# Design review: a minibinder for a YicC-like protein

The target is the endoribonuclease YicC-like C-terminal domain-containing protein from Clostridia.

Target sequence: MDEEQVTADVLAVADEAIAAFVAMRGVEGEKLCEDVLQRLGAIETMVTEVETLAAGRVEAYTNRLYEKLKLLLQDRAVDDARVLTEAAIFADKTAVDEETVRLRSHIRQYRDILAAGGAVGRKLDFLTQELNRETNTIGSKTQDLAVTRIVVDIKAEIEKVREQIQNIE

Starting binder sequence: SEEEREERIREFIIRQAGELIEEMVEDVRAEAVVAGLSDEEVERKLYIRISALLGFVNALLRLVEQ

Backbone model:
Amino acid sequence: MDEEQVTADVLAVADEAIAAFVAMRGVEGEKLCEDVLQRLGAIETMVTEVETLAAGRVEAYTNRLYEKLKLLLQDRAVDDARVLTEAAIFADKTAVDEETVRLRSHIRQYRDILAAGGAVGRKLDFLTQELNRETNTIGSKTQDLAVTRIVVDIKAEIEKVREQIQNIE
Amino acid sequence: SEEEREERIREFIIRQAGELIEEMVEDVRAEAVVAGLSDEEVERKLYIRISALLGFVNALLRLVEQ
């Protein structure tokens, strides 16, 4: 019986097992990245829906007050221009334009960090918190039920992303 | 008179703001039922809407006084 042959056979099996383990870990990392990218795509699509629903909208309550005041005043352009300026200032307090721009910026940064690789866990955790913050602000500001429902769906996707990245350093 | 007109406009603005606040509460309550909003989400929505309206009302009152 040949101890050197048995030793060589055991080492060959060990080498094969180690190689298979390393390969499986690489595949797991690629699947995680693909899943996160897919979810970011879904979030981006929903951000587009929010932008479409918000486009051209006038803040509903201040606009109604302004229109009723116009009927009472029956005055002309000078008062109208000053009132329209003030209405625009306060309409911006409920607009979600800045939040959707920032969401897109955060999604782009997220994709860049995933593509770069390396020790990315802290950066991804920060960006995930920022995605959630912007989405919550959209939800608080919106007066459109359809947008509110989309916000719920975006928050669910962000939570799924957070669960995926929880174990990245 | 102009003073009477200004006072009438001021009262109108305040009354309309009150009616809009009541409508805001009803709108947010309906939204909360449909979307499953928490009490905290409801409060935050109302705060933002009411704050925006009151800021606009205050600006309008200043314009009428001028």
């Amino acid at each position: 019986m040949d101890e050197e042959q048995v030793t060589a056979d055991v080492l060959a099996v060990a080498d094969e097992a180690i190689a298979a383990f390393v390969a499986m870990r690489g595949v797991e990392g690629e699947k995680l990245c693909e899943d996160v990218l897919q979810r970011l795509g879904a979030i981006e699509t929903m951000v587009t829906e929010v932008e479409t629903l918000a486009a051209g909208r006038v803040e509903a309550y201040t606009n109604r007050l302004y229109e009723k005041l116009k009927l009472l005043l029956q005055d002309r352009a000078v008062d109208d221009a000053r009132v329209l300026t003030e209405a625009a200032i306060f309409a911006d307090k409920t607009a979600v334009d800045e939040e959707t721009v920032r969401l897109r910026s955060h999604i782009r940064q997220y994709r860049d960090i995933l593509a770069a690789g390396g020790a990315v866990g802290r950066k991804l955790d920060f960006l995930t918190q920022e995605l959630n913050r912007e989405t919550n602000t959209i939800g608080s500001k919106t007066q459109d039920l359809a947008v509110t429902r989309i916000v719920v769906d975006i928050k669910a996707e962000i939570e799924k992303v957070r669960e995926q990245i929880q174990n990245i350093e | 008179s102009e003073e009477e007109r200004e006072e009438r406009i001021r009262e109108f603005i305040i009354r309309q703001a009150g009616e809009l606040i009541e409508e805001m509460v009803e709108d947010v309550r309906a939204e909360a039922v449909v979307a499953g909003l928490s009490d905290e989400e409801v409060e935050r929505k109302l705060y933002i809407r009411i704050s925006a309206l009151l800021g606009f009302v205050n600006a309008l009152l200043r314009l009428v006084e001028q």

All structures and outcomes here are computed from models of the binding interface rather than measured.

## Along the binder's two helices

F12V/A35S/G55Y ranks worse than the starting design, which remains the current lead. In the lead, binder F12 lies against target K68, L69 and L72, while binder A35 and G55 only graze the target. The mutant cannot be placed with confidence, so any explanation is an inference: valine may cover too little of that patch, or tyrosine may crowd target F90.

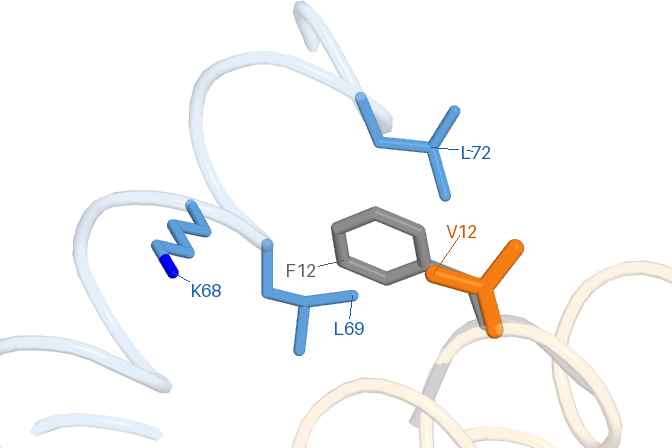
F12V overlaid on the lead's pose, with the old side chain gray, the new one orange and target K68, L69 and L72 blue. Here and below, any dashes link polar atoms that lie close in one sampled model; the description keeps to bonds found in a majority of the models.

Q16E/L20I/K45L is predicted to weaken binding, and yields no reliable complex. Binder Q16 originally hydrogen-bonds to target K68, and binder L20 meets target Y61 and L65. Binder K45 donates hydrogen bonds to target T148 and the backbone of G139 and T142, which a leucine side chain cannot do.

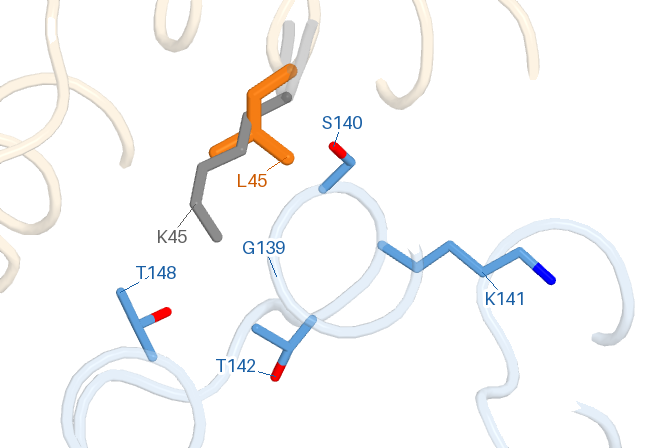
K45L overlaid on the lead's pose, near target G139, T142 and T148.

With D27N/A52L/A59Q, the modelled interaction gets weaker. In the lead, binder D27 hydrogen-bonds to target Y61, and the two alanines sit against target K93 and E86. Larger side chains may not fit there, though the mutant's placement is too uncertain to show a clash.

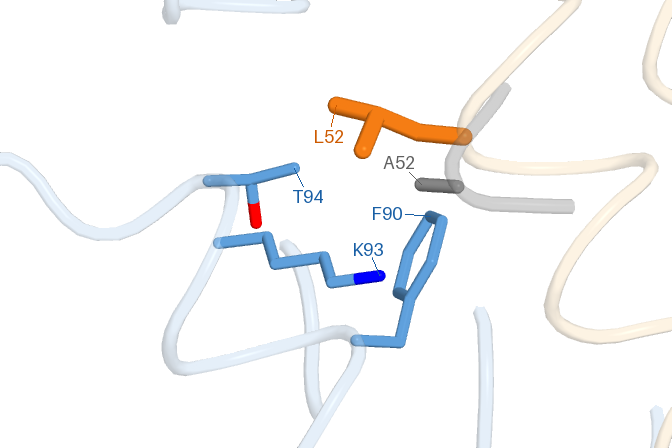
A52L beside target F90, K93 and T94.

I13M/A35L is predicted to be damaging. Binder I13 contacts target L69, and binder A35 sits at the fringe of target T148 and V152. Both changes keep the side chains nonpolar, which suggests a problem of shape, but there is no dependable model to check this against.

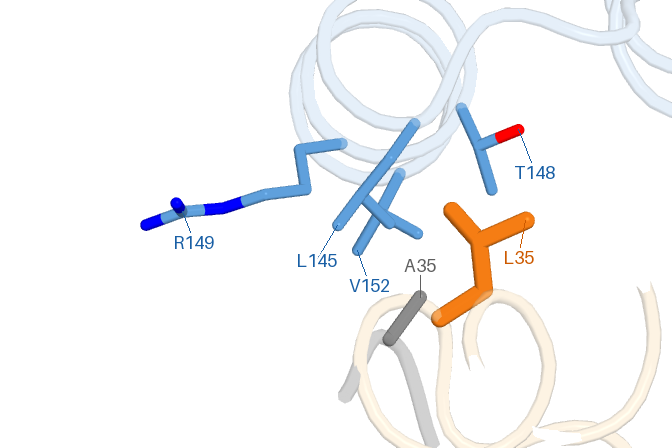
A35L overlaid on the lead's pose, near target L145, T148, R149 and V152.

## The target's 142–144 loop and the hydrophobic patch

The mutant E31Q/K45L/R49H ranks worse and has no settled position on the target. The lead's E31, K45 and R49 together supply hydrogen bonds to target Y61, T148 and the backbone of G139 and T142. Leucine cannot take part in this network, whereas glutamine and histidine can, but this mutant does not separate their effects.

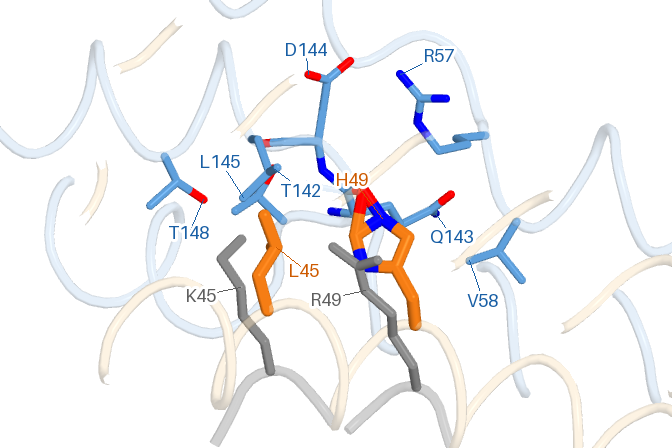
K45L/R49H near target T142, Q143, D144 and T148.

Predicted binding weakens with F12Q/L63F/Q66I, whose own contacts are unresolved. Glutamine puts a polar amide where the binder's ring covered target L69 and L72, a plausible cost. At the binder's C-terminus, L63 originally rests on target R82 and V83, while binder Q66 hardly reaches the target.

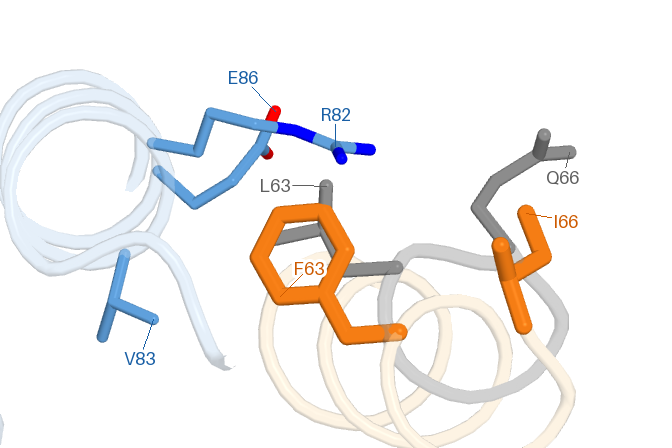
L63F/Q66I beside target R82, V83 and E86.

F12I/D27E/E31Q ranks below the current lead. The changes look conservative, yet they remove the binder's ring at 12 and alter its hydrogen-bond partners for target Y61 and T148. Without a trustworthy complex, the contacts cannot tell which matters.

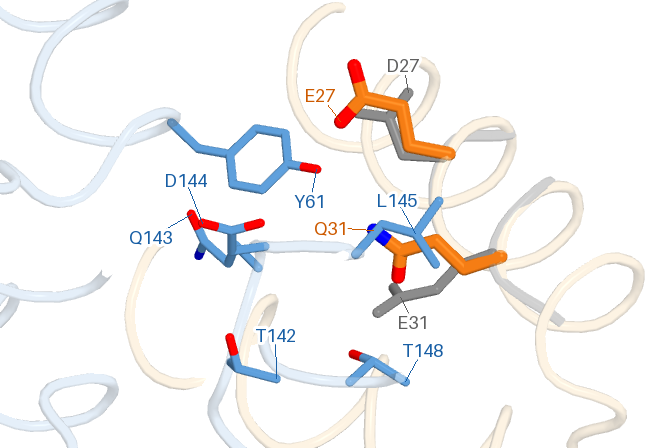
D27E/E31Q overlaid on the lead's pose, near target Y61, L145 and T148.

For I48T/R49H, the modelled interaction gets weaker and the binding arrangement is uncertain. Binder I48 lies over target S140 and K141, and binder R49 links target Y61 to the T142 backbone. Shortening both neighbours together may loosen the fit in this setting.

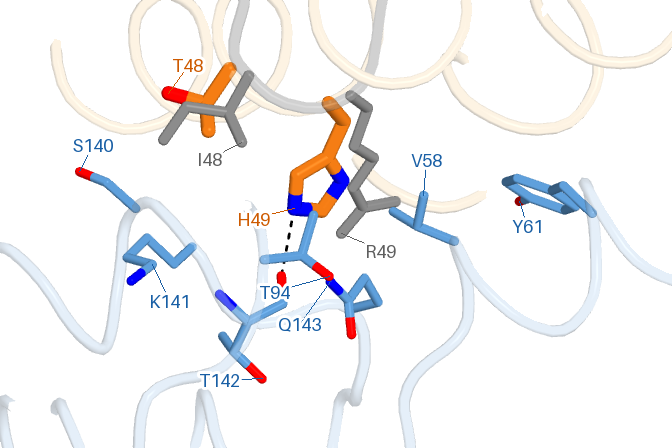
I48T/R49H near target Y61, S140, K141 and T142.

R8L/E41Y/K45T is predicted to be damaging, with no clear docking position. Binder R8 has no consistent partner, but binder E41 forms a salt bridge with target K155 that tyrosine cannot keep. Threonine at 45 is also probably too short to reach the target backbone as lysine does.

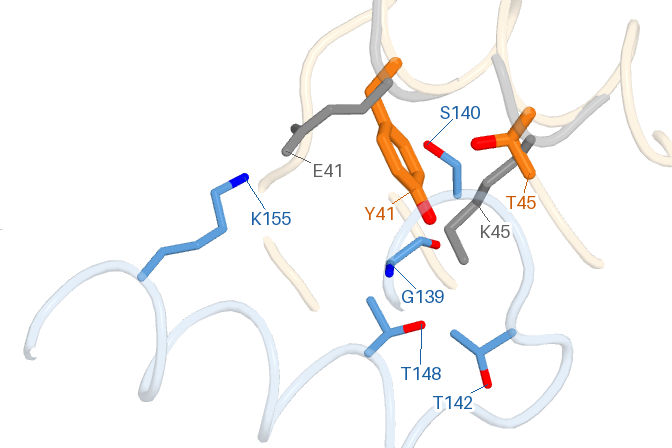
E41Y/K45T overlaid on the lead's pose, near target G139, T142 and K155.

Q16E/R44Y/R49T ranks worse. In the lead, these binder residues reach target K68, S140 and the T142 backbone, respectively. Losing two arginines and adding a glutamate makes an acidic binder more negative, which might contribute, although the new contacts cannot be established.

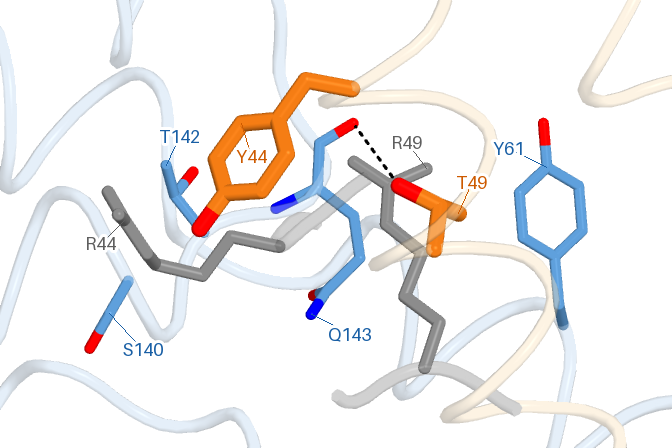
R44Y/R49T near target Y61, S140, T142 and Q143.

E31I/V34I is predicted to weaken binding. Both original binder residues touch target L145, and the glutamate also hydrogen-bonds to target T148. The mutant gives no convincing complex; losing that bond, or fitting a β-branched side chain at 31, may outweigh the added hydrophobic surface.

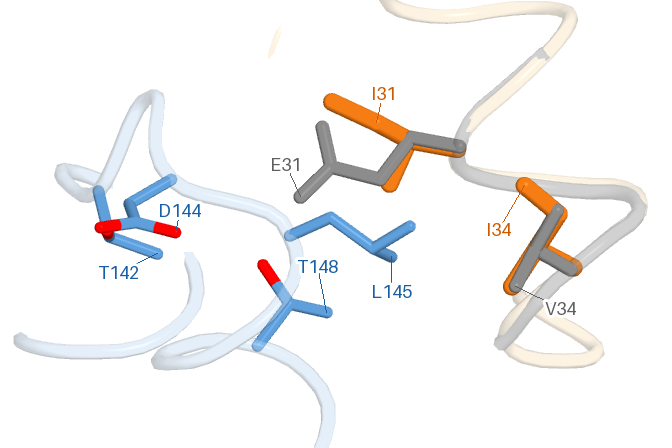
E31I/V34I overlaid on the lead's pose, near target L145 and T148.

## The target's Y61–L73 helix and its surroundings

The modelled interaction weakens with I9F/E23D/M24W, and the binder's placement becomes unreliable. Binder I9 and M24 originally meet target L73 and Y61, where large rings could be hard to accommodate. Aspartate may also fall short of the salt bridge that binder E23 makes with target R64.

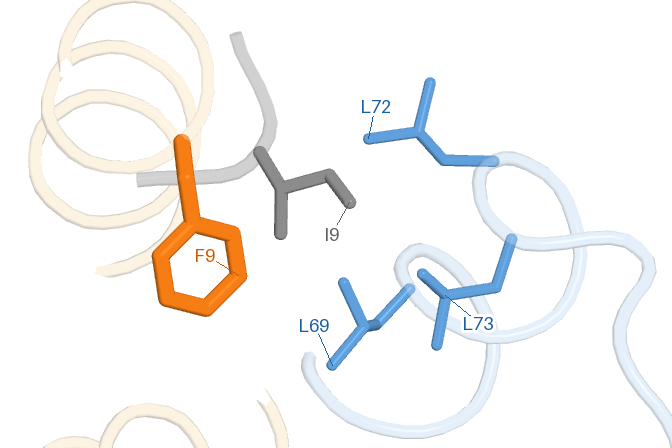
I9F overlaid on the lead's pose, near target L69, L72 and L73.

F12V/L60F ranks worse. Binder L60 nestles among target L65, L69 and V83, a space that phenylalanine might overfill. However, no firm structure emerges, and the loss of binder F12, shared with earlier unfavorable mutants, could be enough by itself.

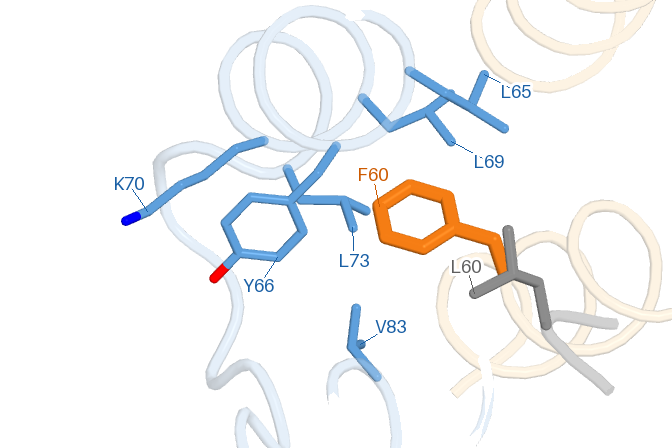
L60F among target L65, Y66, L69 and V83.

D27V/E31M is predicted to be damaging, so the starting design is still the current lead. Nonpolar side chains replace the binder carboxylates that hydrogen-bond to target Y61 and T148. The mutant's geometry is undetermined, but those target hydroxyls plausibly prefer polar partners.

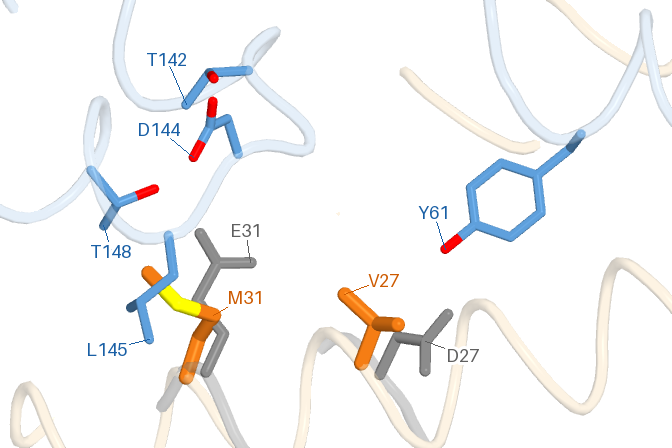
D27V/E31M overlaid on the lead's pose, near target Y61, L145 and T148.

R5F/E31Q/R49H is predicted to be advantageous and becomes the current lead. Where binder R5 only brushed target L73, F5 lies against both L73 and R76 of the target. The ring extends the hydrophobic face and removes a positive charge near an arginine.

Binder Q31 keeps the contact with target L145 and the hydrogen bond to T148, and adds a bond to the target's Q143 backbone. Binder H49 gives up arginine's bond to target Y61, but fits against target T94 and Q143, hydrogen-bonding to Q143 and the backbone of S140, K141 and T142. Elsewhere, binder E2 gains a salt bridge with target R76, and binder I9 and L37 reach target L72 and T148, respectively.

E31Q/R49H ranks worse when combined with K45L, so context matters: keeping K45, adding F5, or both may make the difference.

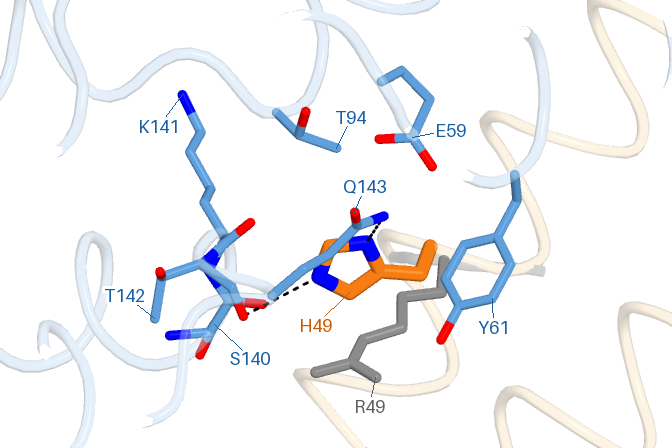
R49H near target Y61, T94 and S140 through Q143.

## The surface around target Y61, L65 and F90

L20F/I48D, added to that lead, ranks far better, and both changes are carried forward. Binder L20 touched target Y61 and L65, whereas F20 spans target Y61 and F90, an aromatic pair that plausibly suits a ring. Binder D48 leaves isoleucine's contacts with target S140 and K141 and only skims target K93.

The binder also shifts on the target. Its M24 now meets target F90, its F12 reaches target L65, and its Q16 gains a backbone hydrogen bond with target Y61. In exchange, binder I9 leaves target L73, binder Q16 loses its hydrogen bond to target K68, and binder E23 loses its salt bridge to target R64. The aromatic packing is an appealing explanation, but neither change is tested alone, and D48 may help permit the shift.

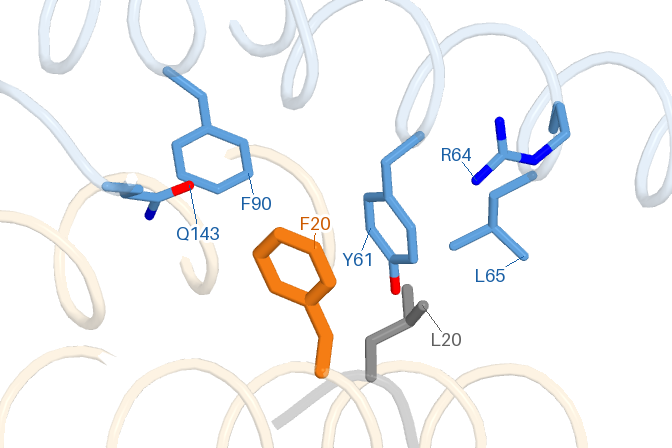
L20F among target Y61, R64, L65 and F90.

With F12P/Q16A/L60A, the modelled interaction gets far weaker, and the current lead stands. Binder F12 covered target L65, K68 and L72; proline retains only L72 and may distort the helix. Binder A16 touches target K68 in place of glutamine's contacts with Y61 and L65. Binder L60 filled the space among target L65, Y66, L69 and V83, while alanine scarcely reaches the latter two.

Binder I13 and F20 pick up contacts, but binder E2 loses its salt bridge, and binder H49 and F56 part from target T94 and T62. Thinner hydrophobic packing probably contributes, though no single change can be blamed.

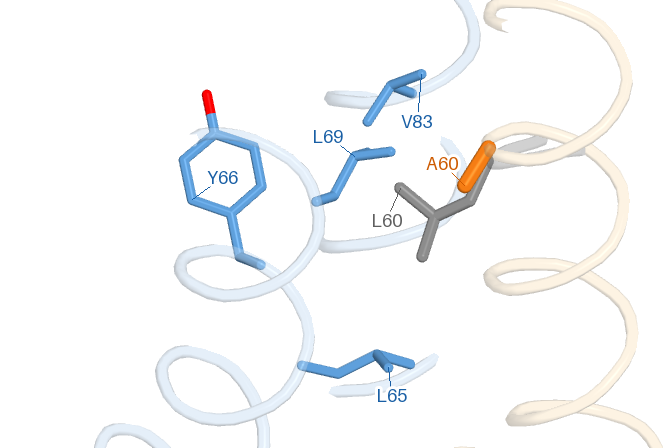
L60A among target L65, Y66, L69 and V83.

## The whole interface

The best design overall carries R5F/L20F/E31Q/I48D/R49H. It ranks far better than the start, and its interface is predicted with moderate confidence.

Final binder sequence: SEEEFEERIREFIIRQAGEFIEEMVEDVRAQAVVAGLSDEEVERKLYDHISALLGFVNALLRLVEQ

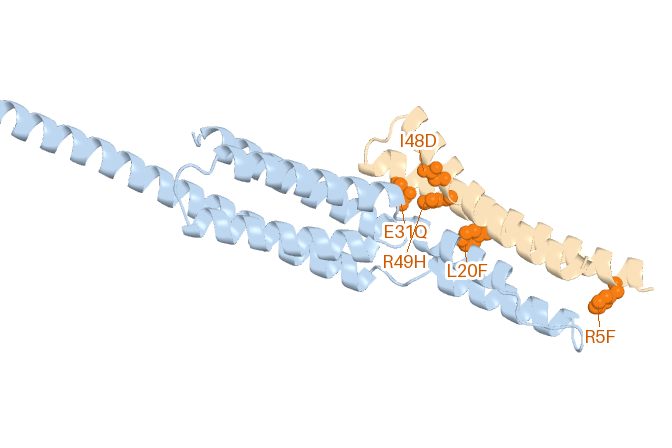
The final complex, with the target pale blue, the binder pale orange and side chains that differ from the start as orange spheres.

The predictions favor a broad hydrophobic face along the target's Y61–L73 helix and the surface from V83 to F90. Binder F5, F12, F20 and F56 supply rings, supported by I9, I13, M24, L53, L60 and L63. The largest gain accompanies a ring at binder 20 between target Y61 and F90, introduced together with D48.

Around the target's 142–144 loop, the predictions favor hydrogen-bonding side chains: binder Q31 for target T148 and the T142 backbone, binder K45 for the target's G139 and T142 backbone, and binder H49 for target Q143.

Because every mutant combines changes, the cautions are provisional. All mutants that replace binder F12, Q16, D27, K45 or L60 rank worse, as do those with a nonpolar residue at 31 or a larger one at 35. Binder R62 sits near the like-charged target R82, an untested liability. Overall, the models favor keeping the hydrophobic face well filled and avoiding nonpolar replacements for the residues that hydrogen-bond to the loop.